User: The target is the bacterial Clp protease adaptor ClpS: MGKTKDTTSTPQGSTRTKEKVKDAPQTKQPSQWNVVLHDDDDHSYGYVMGMLVHLFGVSIPASYQMACEVDKSGRVICTTTYKEKAELKREQIHEFGADPAIPKCKGAMTATIEQVPGGNGGNKGGD

The starting nanobody is: QVQLQESGGGLVQAGGSLRLSCAASGTILYLQVTGWYRQAPGKEREFVATIDFLGKITYADSVKGRFTISRDNAKNTVYLQMNSLKPEDTAVYYCAVRLPGLRGGRYVFYYWGQGTQVTVSS

Here is the predicted structure of the unmutated complex.
């Protein structure tokens, strides 16, 4: 059985969507997706600010403004980027852990992603 | 869990100086409101100084011009430099972290160190 070829060999395969085989050519721009952080009552400002600095590279003053926004509006857009990166950032938020300074806190905050309508993206930098 | 450890207290003559330190674990101090409070025997605990996550510093009127709060973010440590000490400054000094919560600040949590004694003799 030697090395039969095998698809292997090239796993660069694509799991992707081998089903897309027939998508007709569409005029398609890269979709843009917001990563949205949602408020809760189990996390502190310091937790949110530290997470935003770590995951998104924002400044301390910007992280404070974003924490105020999620506190006041119930949500804040952390970044706008292409889908695969937005999915990664959402998972990073979900894996960031509990706030050790809040005794009742059991886990990370919640994030979602949402597609920007009609979007061509400006990229917000950095991540 | 947040833990705070003060050091640097002691006995000093009036007019002297001391520098208190508060090292923290379980939280990053420059992302919180951090400060110093003191309690003299038989009195209620009173505010001395705070520094917030934007670097805004506030002092009690009784210590302005004599005490300086600062922090070293790399060491996760906040300091209180106390100059021109008076017998009225005699107290146990506590480091504290104030953590406002989200959702309209419904909860505010405080964590306290165990305190360090400062005694100023005349």

Where do they meet?

Model: Mostly along the nanobody's CDR3. Its L102 sits among target H43, Y45, V48, V70, D71 and M109, R103 lies by the target's acidic D39 to D41, and L99, F109 and Y111 meet the target loop carrying A101 and I102. CDR1 and CDR2 cover a helical surface around target M49, I60 and Y64. Numbering is sequential along each chain, not an antibody scheme. These designs have not been made or assayed, so every structure and outcome is a prediction.

User: With the starting nanobody as the reference, what does L102N do in the first round?

Model: Predicted affinity falls. Leucine fills a largely nonpolar pocket and forms a backbone hydrogen bond with target H43, while the asparagine variant cannot be placed reliably. A polar amide probably suits target V48 and V70 poorly.

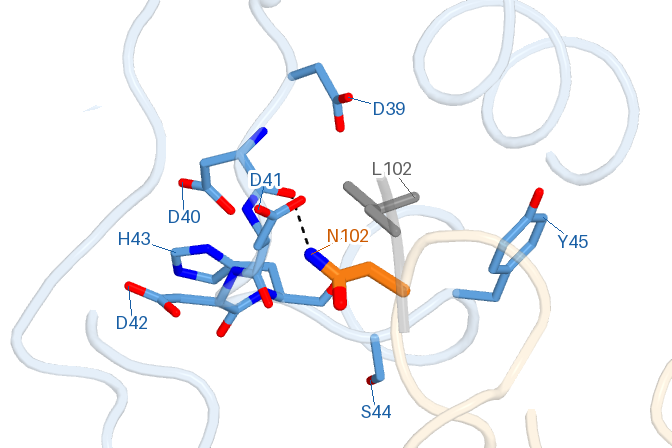
L102N, with the old side chain gray, the new one orange and target residues D39 to Y45 blue. Throughout, dashed lines are the polar contacts of just the one model drawn; the text goes by what most predictions agree on, which may be fewer bonds.

User: What about L31A/F53V/L102Q/Y107K?

Model: This also lowers predicted affinity, leaving no dependable pose. The changes shrink L31, which touches target G46 and M49, and F53, which touches target M49 and Y64, and they make position 102 polar. Y107 has no stable contact to lose. No single change can be blamed.

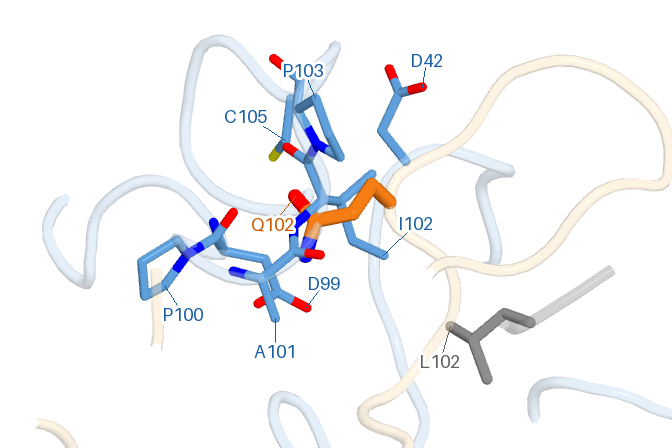
L102Q, with the variant overlaid on the earlier pose and target D42, D99 to P103 and C105 drawn.

User: And L31T alone?

Model: Predicted affinity drops. Leucine rests against target G46 and M49, whereas with threonine the nanobody's placement is uncertain. That patch seems to prefer a larger, nonpolar side chain.

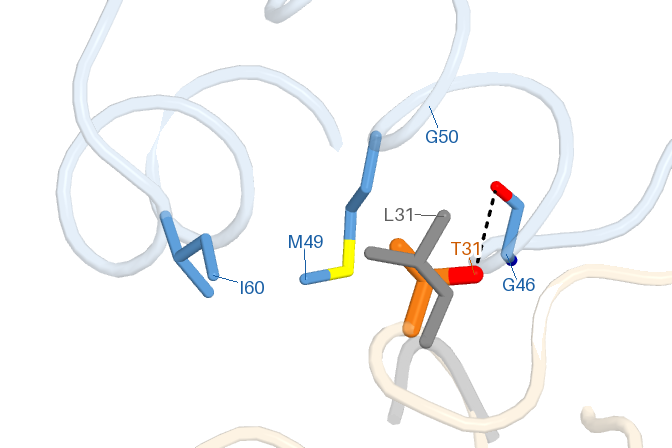
L31T beside target G46, M49, G50 and I60.

User: How does F109M fare?

Model: Predicted affinity holds about level, so the reference stays. The phenylalanine contacts target I102, and methionine meets target P103 instead. Binder R103 and R106 gain salt bridges to target D39 and D41, respectively, with no evident net benefit.

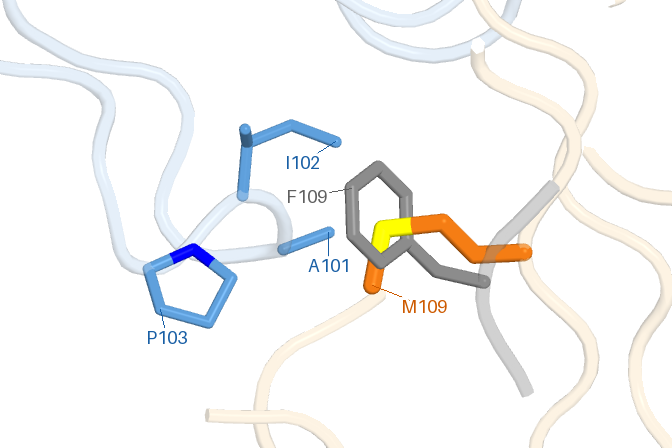
F109M near target A101, I102 and P103.

User: What does Y30I do in CDR1?

Model: It leaves predicted affinity much the same and is not kept. Both side chains lean on target I60, suggesting that this contact needs no aromatic ring.

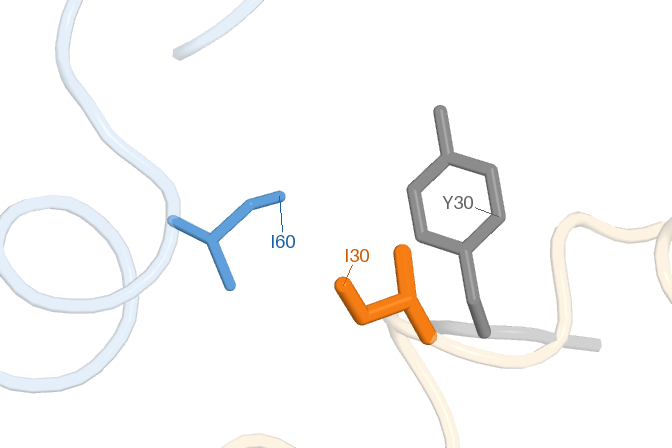
Y30I next to target I60.

User: And L99I in CDR3?

Model: Predicted affinity rises sharply, making this the reference. Both isomers touch target A101, and binder R103 adds packing against target D39. That contact also appears in the two neutral rounds, so it hardly explains the gain. Isoleucine branches closer to the backbone and may steady the loop.

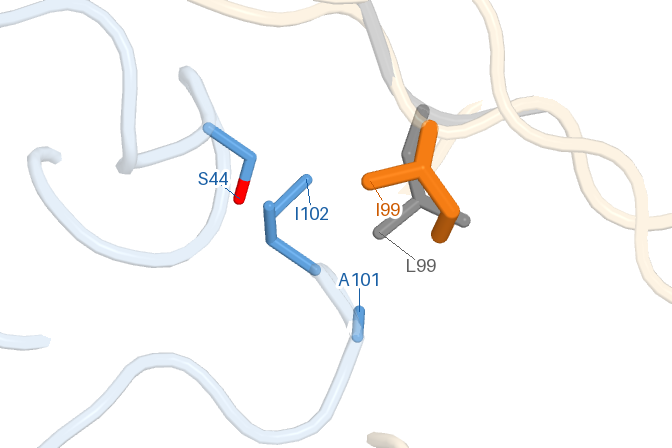
L99I with target S44, A101 and I102.

User: From there, what happens with L102R?

Model: Predicted affinity falls. Leucine's pocket contacts and its backbone bond to target H43 disappear, and arginine finds no lasting partner. Despite the acidic residues nearby, the pocket appears ill suited to a long, charged side chain.

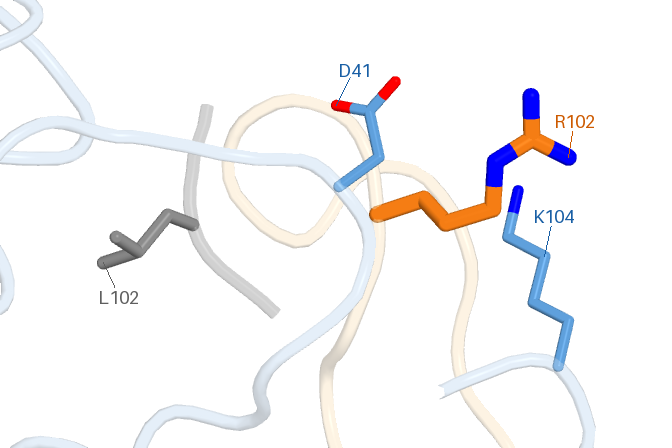
L102R, with the old binder overlaid on the new pose and target D41 and K104 drawn.

User: What about F53Y in CDR2?

Model: Predicted affinity is essentially unchanged, and the reference stands. Either ring lies against target M49 and Y64, so the hydroxyl seems to add little, although binder L31 now reaches target I60.

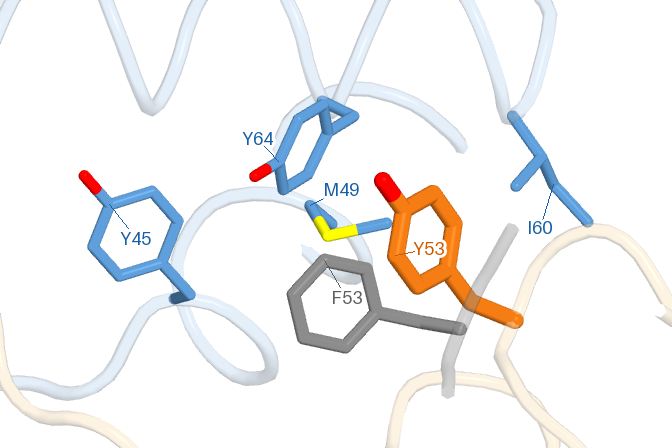
F53Y among target Y45, M49, I60 and Y64.

User: And F53P?

Model: Predicted affinity rises, and the change is carried forward. Proline keeps the contact with target M49 but gives up Y64, while binder L102 picks up target S44. The contacts offer no clear explanation, though proline may favor a useful CDR2 shape.

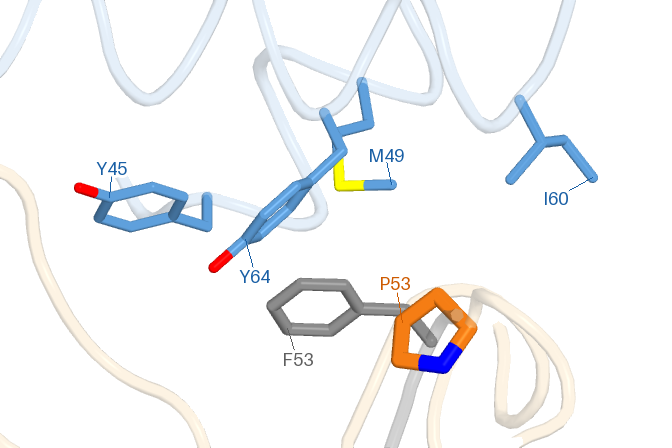
F53P with target Y45, M49, I60 and Y64.

User: What does G101P do?

Model: It raises predicted affinity and joins the reference. Glycine only grazes target H43, S44 and Y45, whereas proline presses against target I102. Binder L102 shifts its packing from target H43 and S44 toward D39 and D71, and binder G104 loses its backbone bond to target D71. The new nonpolar contact and a stiffer loop plausibly outweigh the losses.

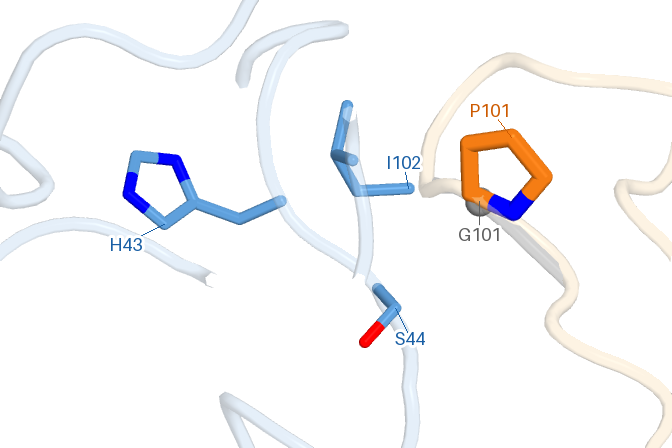
G101P near target H43, S44 and I102.

User: How about V33P?

Model: Here predicted affinity falls, so valine stays. Neither residue makes a stable contact with the target. The cause may be internal, since proline removes a backbone hydrogen-bond donor and could distort the end of CDR1.

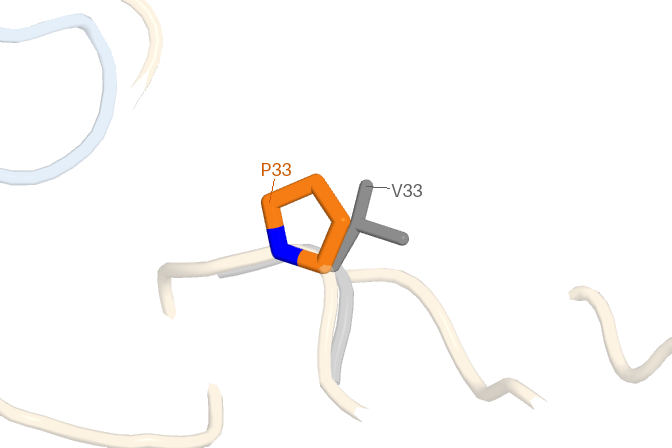
V33P, with no target residue close enough to draw.

User: What comes of Y30V/L31F/Q32N/Y107R?

Model: Predicted affinity rises, and all four changes enter the reference. L31 touches only target M49 going into this round, while F31 spreads across target G46, M49, G50, V53 and I60. V30 retains just a faint contact with target I60, N32 skims target G46 as glutamine does, and position 107 still has no steady partner. The phenylalanine's broad nonpolar coverage is a plausible cause, but this round does not isolate it.

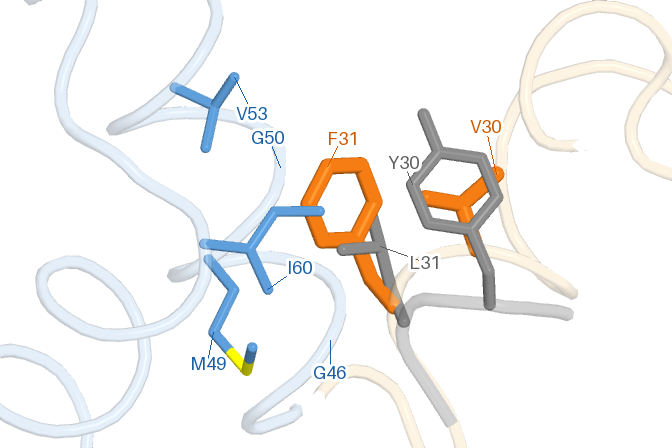
L31F and Y30V beside target G46, M49, G50, V53 and I60.

User: And T58D?

Model: Predicted affinity hardly moves, and threonine is retained. Neither side chain engages the target from this CDR2 position, which may be why the added charge matters little.

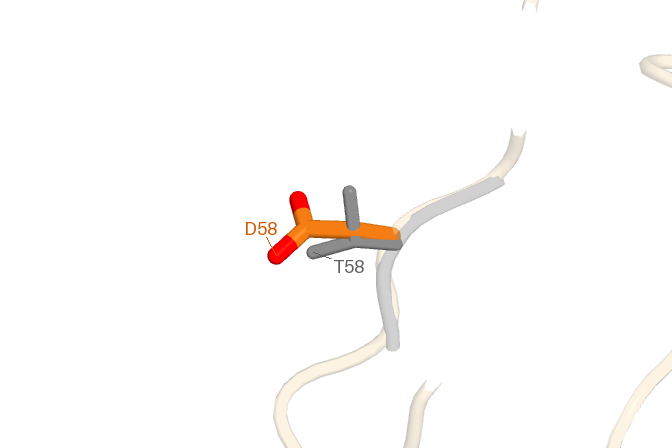
T58D, with no target residue within drawing range.

User: What does F109G do?

Model: Predicted affinity stays about the same, as does the reference. Glycine gives up the ring's contacts with target I102 and P103, and binder P101 also loses target I102. As with F109M, the ring looks dispensable despite lying at the interface.

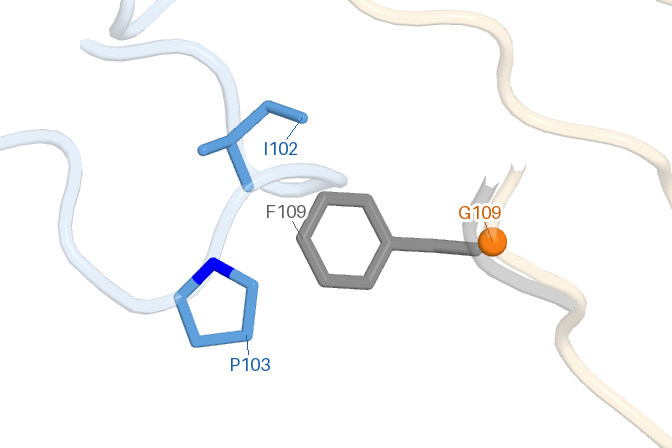
F109G next to target I102 and P103.

User: What about L54V/I99D/L102P/Y111N?

Model: Predicted affinity falls steeply, and no reliable pose emerges. In the reference, L54 rests on target I60 and P61, I99 and Y111 meet target A101, and L102 fills the pocket. Proline lacks leucine's reach and its backbone NH, aspartate brings charge to a nonpolar contact, and asparagine may be too short for tyrosine's hydrogen bond to the target backbone. Their separate shares are unknown.

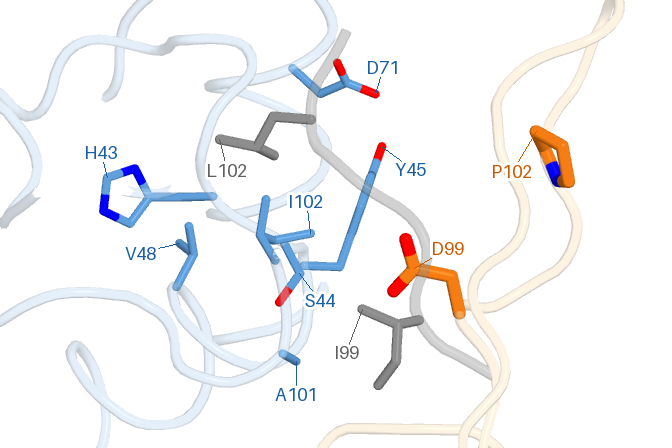
L102P and I99D, with the variant overlaid on the earlier pose near target H43, Y45, V48, D71 and A101.

User: How does N32T fare?

Model: It lowers predicted affinity and is dropped. Asparagine brushes target G46, while threonine makes no consistent contact. Binder L54 gains target Y64, apparently without making up the difference.

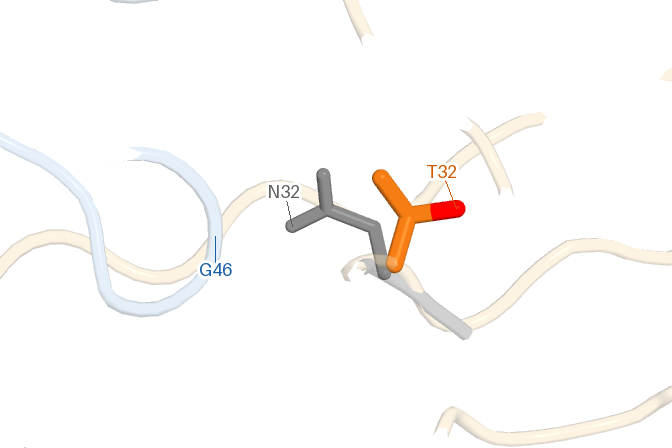
N32T near target G46.

User: And N32L?

Model: Predicted affinity falls with this too. Leucine grazes target G46 just as asparagine does, while binder V30 gains target I60 and binder F109 loses target P103. Direct contacts explain little, so asparagine may support the shape of CDR1 better than either replacement.

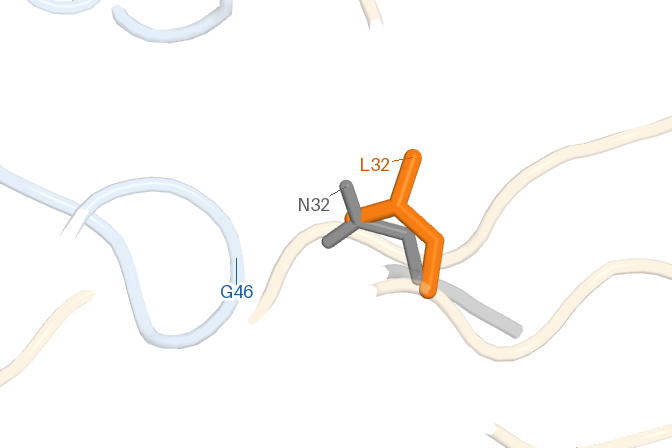
N32L near target G46.

User: Which design comes out best overall?

Model: The one carrying Y30V/L31F/Q32N/F53P/L99I/G101P/Y107R, with a confidently modelled interface and predicted affinity far above the start. Its sequence is: QVQLQESGGGLVQAGGSLRLSCAASGTILVFNVTGWYRQAPGKEREFVATIDPLGKITYADSVKGRFTISRDNAKNTVYLQMNSLKPEDTAVYYCAVRIPPLRGGRRVFYYWGQGTQVTVSS

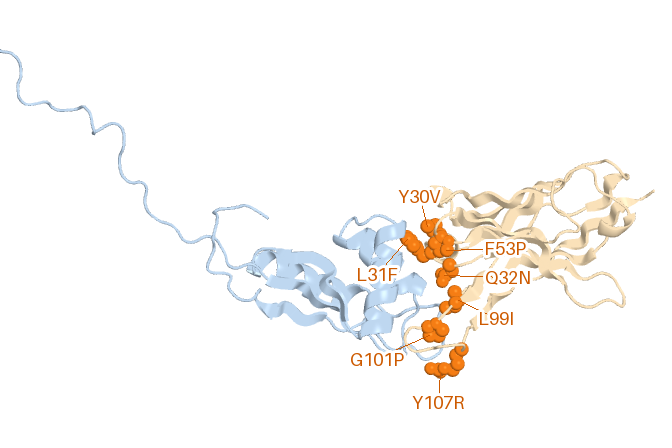
The final complex, with the target pale blue, the binder pale orange and the side chains that differ from the start as orange spheres.

User: What does this target want from a binder?

Model: The predictions favor leucine at binder position 102, seated against target Y45, V48 and V70, with backbone hydrogen bonds from binder L102 and P100 to target H43 and Y45. They also favor isoleucine at 99 and proline at 101, facing target A101 and I102, and proline at 53, facing target M49, perhaps because these residues restrain their loops. Binder position 31 appears to need a large nonpolar side chain for the patch around target M49, and asparagine is preferred to threonine or leucine at 32.

Binder R103 forms a salt bridge with target D39, and Y111 hydrogen-bonds to the backbone of target A101, though neither is varied alone. Binder positions 30, 58 and 109 tolerate the changes tried. The predictions argue against polar or charged residues at 102, a small polar residue at 31 and proline at 33.